# Reading a nanobody interface on a DUF736 family protein

The surface this nanobody covers on its target, a DUF736 family protein, is a patch of strands edged by loops. The strands carry aromatic, aliphatic and polar side chains, and the loops add several charges.

Target sequence: MSQIGSFTLSNDGTYTGTIKTLAIDAKARLVPSDPAATSDKAPDLRVIVSGVEIGAAWRRTSKEDRTYHSAKLDDPSFSAPIYANLFEGDDGKYALIWSR

Starting nanobody: QVQLVESGGGLVQAGGSLRLACIASGRTSSIRATAWFRQAPGKEREFVAAIATRGSRTYYGESVKGRFTISRDNAKNTVYLQMNRLKPEDTAVYFCAARDISILVYDYEELYYFWGQGTQVTVSS

A model of the two together, with the target as the first chain:
Amino acid sequence: MSQIGSFTLSNDGTYTGTIKTLAIDAKARLVPSDPAATSDKAPDLRVIVSGVEIGAAWRRTSKEDRTYHSAKLDDPSFSAPIYANLFEGDDGKYALIWSR
Amino acid sequence: QVQLVESGGGLVQAGGSLRLACIASGRTSSIRATAWFRQAPGKEREFVAAIATRGSRTYYGESVKGRFTISRDNAKNTVYLQMNRLKPEDTAVYFCAARDISILVYDYEELYYFWGQGTQVTVSS
Repeated sequence: MSQIGSFTLSNDGTYTGTIKTLAIDAKARLVPSDPAATSDKAPDLRVIVSGVEIGAAWRRTSKEDRTYHSAKLDDPSFSAPIYANLFEGDDGKYALIWSR
Repeated sequence: QVQLVESGGGLVQAGGSLRLACIASGRTSSIRATAWFRQAPGKEREFVAAIATRGSRTYYGESVKGRFTISRDNAKNTVYLQMNRLKPEDTAVYFCAARDISILVYDYEELYYFWGQGTQVTVSS
């Protein structure tokens, strides 16, 4: 068990869904960053949970040459940041998978 | 809970063949993918092959493509790894792993929650 979210991708590049753990049960969106950002360290997605930006995600490529996103979520209510990956599922949705 | 037990390891000469089996028990209906990983002494664990439960799609690491074949027998809850044209470089402990998530990345060992204890394969020249 390590899936903490499920998302649907819209044509504008926004992922919409929910994050659910023992402590979190909230609507969430992963929204494309401003295209004017030019840093190679700038995130590709901003993570919005219940209307509050709590994190960011960066585009990565797996060893099989599949694109995914690495996300970091952090909020004063967390004892530590949550690290997770957003992977495409075989059902056309996207799974947010907590890193162990 | 899902438990995995590997079998079929052993000593084989280069150029030979060996068939590994991974027998699953417990809540096997929750399995969405099964994979083989291998680890040689002093090396990082390496992805070998995976099979998705739905669609029976198969995936192979570059070093074994064309030589190894992964397959599944659902009636026996068993996943097989047919290893042909074995080389000394294939010498390793082979681990069966399974997961209950449906995602299209198969080569990240962190994504597999259930693991067997491994079976030794030794390929002599």

Every structure and outcome here is a computational prediction, not a measurement. Residues are numbered sequentially along each chain, without an antibody numbering scheme, and all replacements are in the binder.

The starting design binds in the model mainly through its third variable loop, CDR3. Its Ile103, Val105, Tyr108 and Leu111 gather around target Phe87, while its Leu104 makes a backbone-to-backbone hydrogen bond with target Glu88. Each mutant is built from, and compared with, the best design so far, called the working design.

## 1. R54D+Y108S+E110L

What happens when we make one replacement in CDR2 and two in CDR3?

Result: The calculation disfavors the mutant and cannot place it reliably. Tyr108 lies against target Ser62, Tyr68 and Phe87 and hydrogen-bonds to Tyr68; serine is probably too small to cover that area. Arg54 only grazes target Asp90, but aspartate there could repel it. Glu110 has no steady contact. We cannot separate these effects.

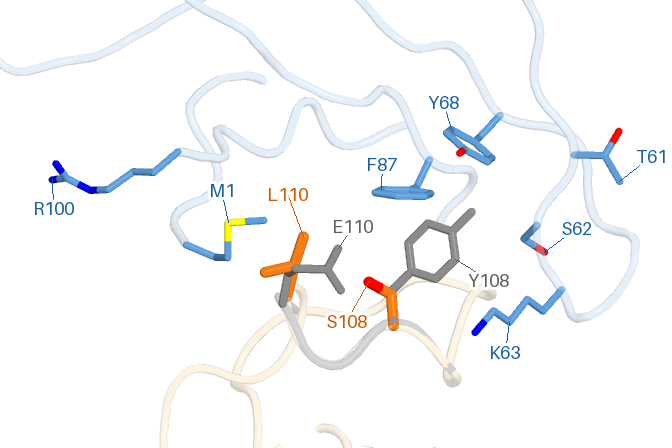
Y108S and E110L near target Ser62, Tyr68 and Phe87, with old side chains gray, new ones orange and target residues blue. Here and below, any dashes link polar atoms that lie close in one sampled model; only those that persist from model to model count as bonds in the text.

## 2. S102N+I103R

How do an amide and a positive charge fare side by side in CDR3?

Result: This mutant is disfavored, with no dependable binding geometry. Ser102 brushes target Gly89 and Asp90, while Ile103 rests on target Phe87. Arginine is the likelier problem, since burying a charge at a hydrophobic contact is costly.

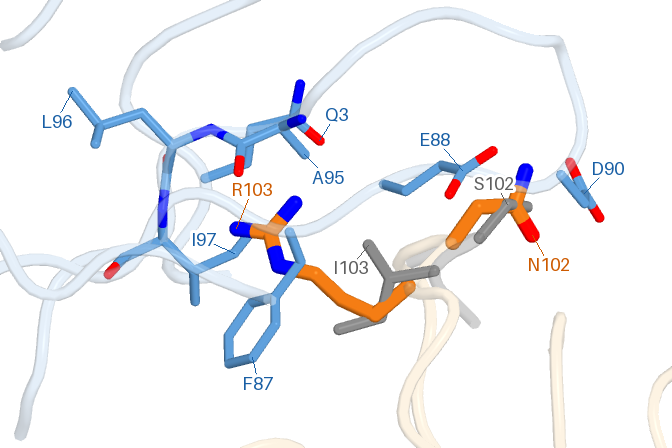
I103R and S102N, laid onto the earlier design's pose, near target Phe87, Glu88 and Asp90.

## 3. I101W+Y112F+Y113L

What if CDR3 gains a large ring and sheds two hydroxyls?

Result: The calculation disfavors the combination, and its placement is uncertain. Ile101 contacts target Ile97, Tyr113 just reaches target Met1, and Tyr112 has no steady partner. Tryptophan may crowd the site, although the other replacements could disturb the loop.

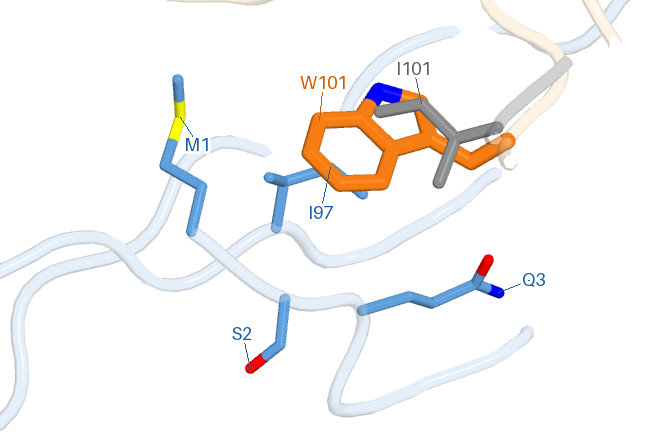
I101W near target Met1, Ser2, Gln3 and Ile97.

## 4. S102D+I103V+Y108L

What follows from adding an acid and trimming two contact residues?

Result: Favored by the calculation, this mutant becomes the working design. Val103 still meets target Phe87, and Leu108 covers target Ser62, Tyr68 and Phe87, so the tyrosine's hydrogen bond appears dispensable. Asp102 contacts target Asp90 despite their like charges. Binder Asp107 gains a hydrogen bond to target Ser62, while binder Tyr106 loses its backbone bond to target Glu64. The smaller side chains may let the loop settle better, but no replacement is tested alone.

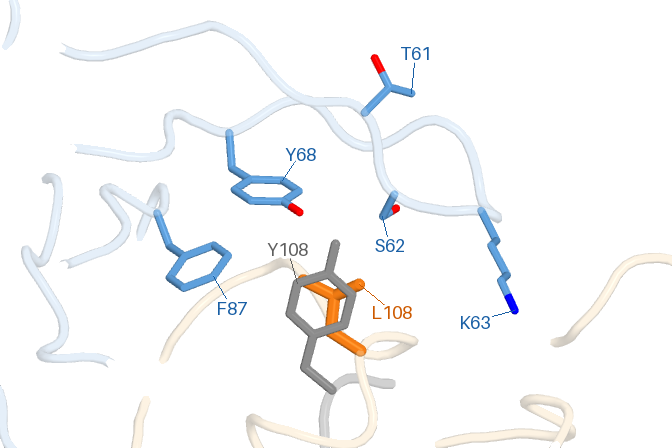
Y108L near target Ser62, Tyr68 and Phe87.

## 5. D100V+V103F+L111S

How does the interface respond when we redistribute hydrophobic bulk along CDR3?

Result: The mutant is disfavored. Phe103 keeps valine's contact with target Phe87, but Ser111 gives up leucine's and meets target Met1 instead. Val100 loses aspartate's faint touch on Met1, while binder Ile101 gains target Met1 and Ser2. These additions apparently do not make up for thinner cover over Phe87.

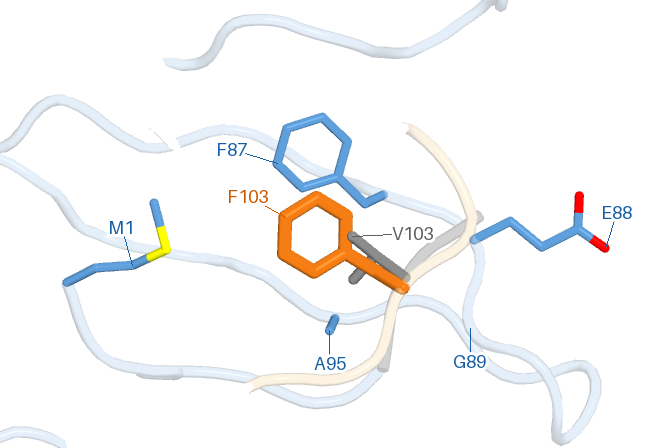
V103F near target Phe87, Glu88 and Ala95.

## 6. I101D+L108V

What if one aliphatic residue becomes acidic and another becomes shorter?

Result: The calculation strongly disfavors this pair and finds no convincing arrangement. Aspartate is a poor chemical match for target Ile97, which Ile101 contacts. Valine may be too short to span target Ser62, Tyr68 and Phe87 as Leu108 does. Either could explain the loss.

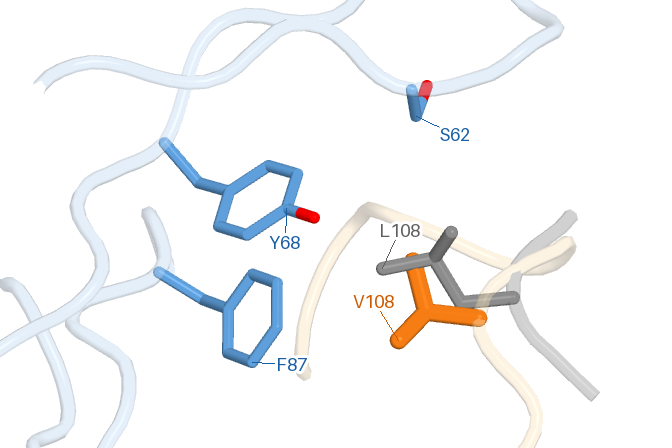
L108V near target Ser62, Tyr68 and Phe87.

## 7. I101L+L104F+L111F

What do we get from three replacements that all remain hydrophobic?

Result: The mutant is heavily disfavored and cannot be positioned with confidence. In the working design, Ile101 meets target Ile97, Leu111 meets target Phe87, and Leu104 runs along target Glu88, Gly89 and Asp90. Rigid rings may fit badly and disrupt Leu104's backbone pairing, suggesting that shape matters as well as hydrophobicity.

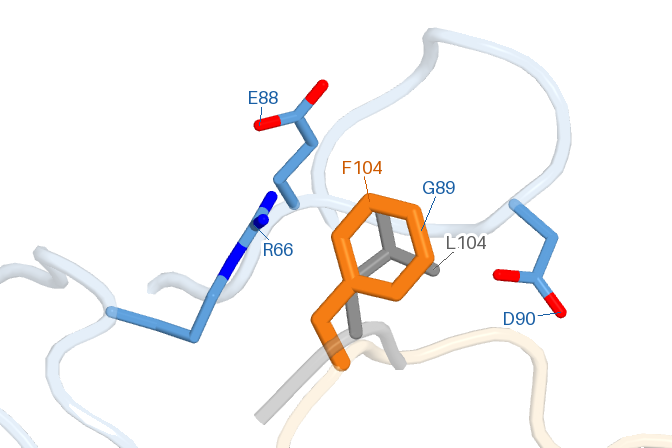
L104F near target Arg66, Glu88, Gly89 and Asp90.

## 8. V103A+D107N

How does a smaller side chain fare together with a neutralized acid?

Result: The calculation disfavors it by a wide margin, leaving the complex ill defined. Asp107 sits near the like charge of target Glu64, but also hydrogen-bonds to target Ser62 and the backbone of Lys63 and Glu64. Asparagine could weaken that network, and alanine may fall short of target Phe87, which Val103 reaches.

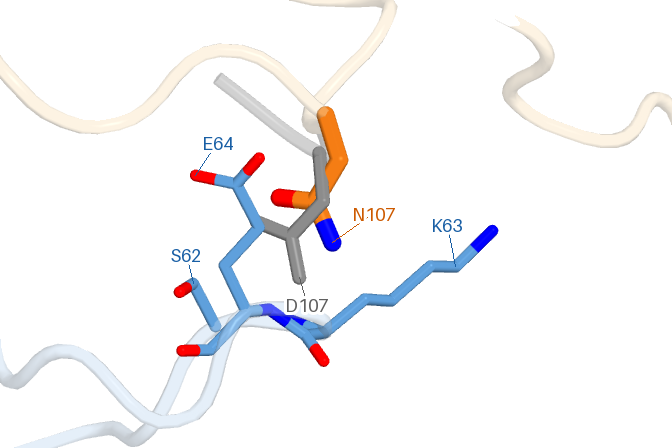
D107N near target Ser62, Lys63 and Glu64.

## 9. G55T+R57K

What is the effect of two replacements confined to CDR2?

Result: The calculation favors the mutant, and both replacements join the working design. Arg57 forms a salt bridge with target Asp90, whereas Lys57 has no steady contact. Neither glycine nor threonine at 55 has one. The contacts do not explain the gain.

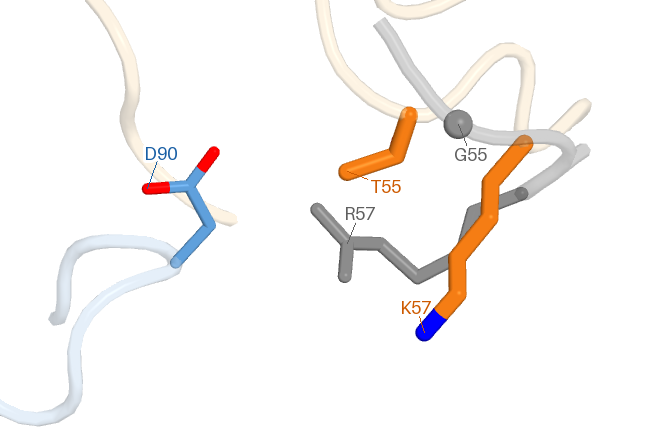
R57K and G55T near target Asp90.

## 10. L104H+D107K

What happens with a polar ring at 104 and a reversed charge at 107?

Result: This mutant is strongly disfavored, and no reliable placement emerges. Lysine might complement target Glu64, but it cannot accept the hydrogen bonds that Asp107 receives from that loop. Histidine may also unsettle Leu104's fit along target Glu88 to Asp90.

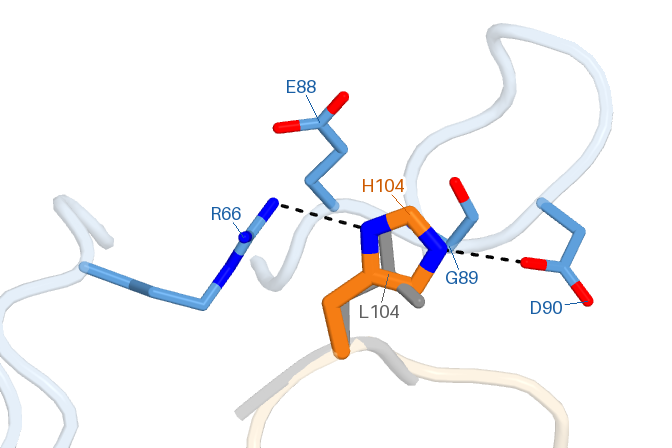
L104H near target Arg66, Glu88, Gly89 and Asp90.

## 11. I101F+D102N+Y106P

How does CDR3 take a phenyl ring, an amide and a proline together?

Result: The combination is disfavored. Individually the contacts look reasonable: Phe101 keeps target Ile97, Asn102 swaps charge repulsion for a hydrogen bond with target Asp90, and Pro106 reaches target Arg66 where tyrosine had no steady partner. However, binder Leu108 loses target Ser62, perhaps because the loop shifts.

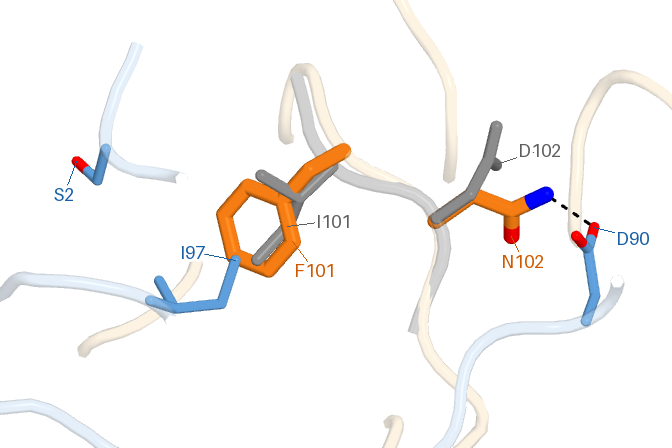
D102N and I101F near target Ser2, Asp90 and Ile97.

## 12. A52S+D102N+Y106P

What if the same amide and proline come with a CDR2 replacement instead?

Result: This version is favored and becomes the working design. Asn102 contacts target Gly89 and hydrogen-bonds to both the side chain and backbone of Asp90. Pro106 meets target Arg66, as binder Tyr59 and Val105 now do, and may stiffen the loop. Position 52 has no steady contact before or after. Comparison with mutant 11 casts suspicion on Phe101, though Ser52 could help indirectly.

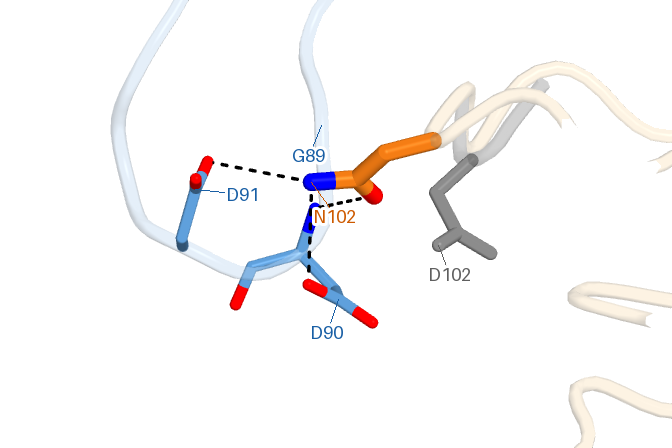
D102N near target Gly89, Asp90 and Asp91.

## 13. I31L+Y113G

What comes of changing one CDR1 and one CDR3 residue outside the contact surface?

Result: The calculation favors the pair, which is carried into the working design. Neither position steadily touches the target, before or after. An effect on loop conformation is possible, but the contacts offer no explanation.

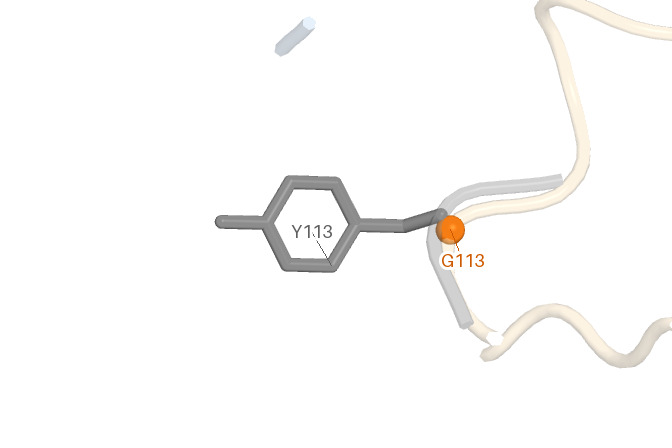
Y113G, with no target residue close enough to be drawn.

## 14. T34M+R54T+I101F

How does one replacement in each CDR play out?

Result: The mutant is strongly disfavored. By now Arg54 forms a salt bridge with target Asp90 and hydrogen-bonds to its backbone. Thr54 offers only a neutral hydrogen bond, although binder Thr55 also meets Asp90. Phe101 extends isoleucine's contact with target Met1 to Ser2 and Ile97, so broader contact need not mean better predicted binding. Position 34 stays off the interface.

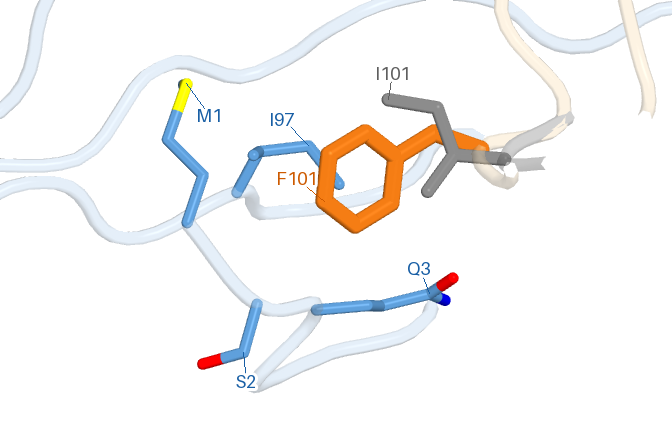
I101F near target Met1, Ser2, Gln3 and Ile97.

## 15. R54T+I101F

What happens if we repeat that mutant but leave Thr34 alone?

Result: Again the calculation strongly disfavors it, so Met34 is not needed for the loss. Thr54 and Thr55 meet target Asp90 without replacing the salt bridge, and Phe101 touches target Met1 and Ile97. Binder Asn102 also loses target Gly89 and the Asp90 backbone. A weakened hold on this acidic loop is a plausible cause.

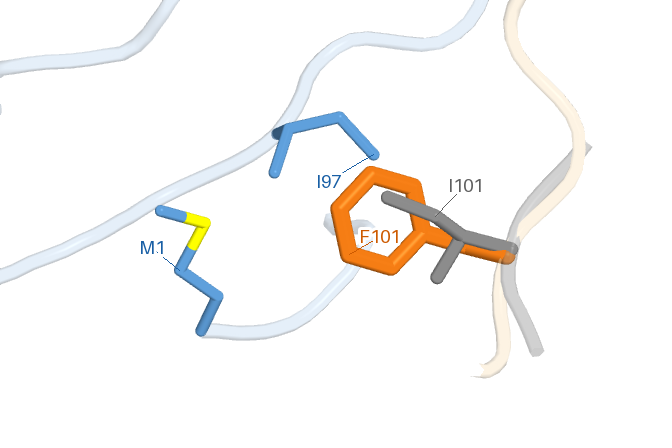
I101F near target Met1 and Ile97.

## 16. V105M+L108W

What do larger side chains do beside the target's aromatic residues?

Result: The calculation disfavors them. Met105 adds target Tyr68 to valine's contacts with Arg66 and Phe87, and binder Val103 gains target Ile97. But Trp108, while keeping Tyr68 and Phe87, loses target Ser62. Binder Asp107 loses its hydrogen bonds to target Ser62 and Lys63, and framework Phe47 leaves target Glu64. The extra bulk seems to push this edge of the interface apart.

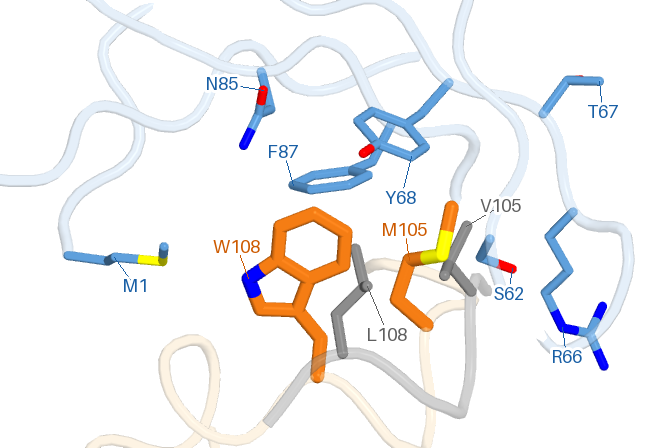
V105M and L108W near target Ser62, Arg66, Tyr68 and Phe87.

## 17. R32K+V105T+L111F

How do three replacements of broadly similar size or chemistry add up?

Result: They are heavily disfavored, with no trustworthy binding geometry. Arg32 in CDR1 forms a salt bridge with target Asp90, Val105 contacts target Arg66 and Phe87, and Leu111 contacts target Met1 and Phe87. A hydroxyl at 105 or a ring at 111 could spoil the hydrophobic cluster, and lysine may miss the salt bridge.

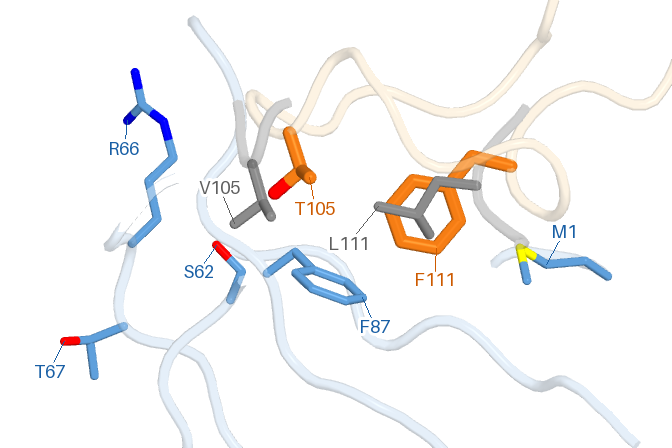
V105T and L111F near target Met1, Arg66 and Phe87.

## 18. T28I+R32K+I101F

What if two CDR1 replacements accompany phenylalanine at 101?

Result: This mutant is disfavored by the calculation. Lys32 keeps its charge but loses arginine's salt bridge with target Asp90, probably for lack of reach. Phe101 adds target Ser2 and Ile97 to Met1, and binder Thr55 gains Asp90, apparently without compensating. Position 28 makes no steady contact either way.

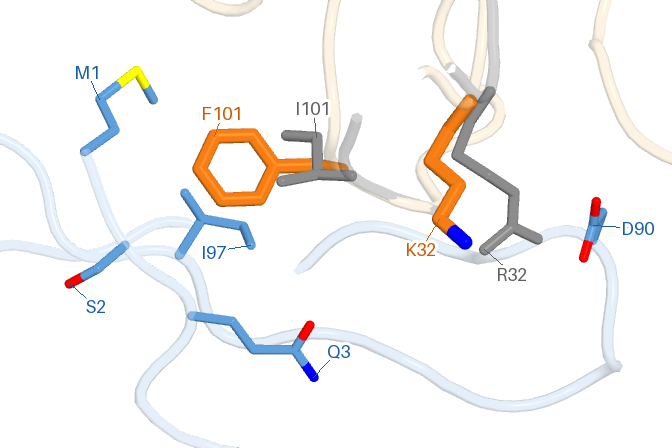
I101F and R32K near target Met1, Ser2, Asp90 and Ile97.

## The resulting design

The best design overall is mutant 13, which differs from the start by I31L+A52S+G55T+R57K+S102N+I103V+Y106P+Y108L+Y113G. The calculation favors it greatly over the starting nanobody, although its predicted interface is only moderately confident.

Final sequence: QVQLVESGGGLVQAGGSLRLACIASGRTSSLRATAWFRQAPGKEREFVAAISTRTSKTYYGESVKGRFTISRDNAKNTVYLQMNRLKPEDTAVYFCAARDINVLVPDLEELYGFWGQGTQVTVSS

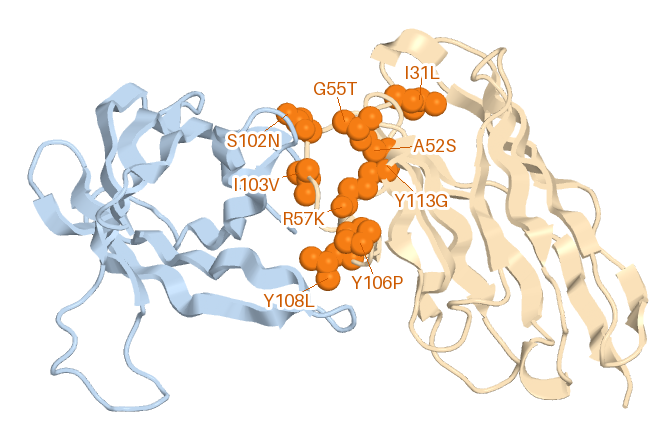
The whole final complex, with the target pale blue, the binder pale orange and side chains that differ from the start as orange spheres.

## What does this target want from a binder?

The predictions favor compact aliphatic side chains around target Phe87: valine at binder positions 103 and 105, and leucine at 108 and 111. Binder Leu104 pairs its backbone with target Glu88, and Pro106 rests against target Arg66.

On one flank, target Asp90 is best served by salt bridges from binder Arg32 and Arg54 and hydrogen bonds from Asn102. On the other, the target loop from Ser62 to Glu64 suits the hydrogen-bond acceptor Asp107, despite the nearby like charge.

Because replacements always come in groups, the warnings are inferences. The predictions argue against new aromatic bulk at binder positions 101, 103, 104, 108 and 111, against polar or very small residues in the hydrophobic cluster, and against replacing Arg32, Arg54 or Asp107. Isoleucine remains the preferred residue at 101, since every mutant that replaces it is disfavored.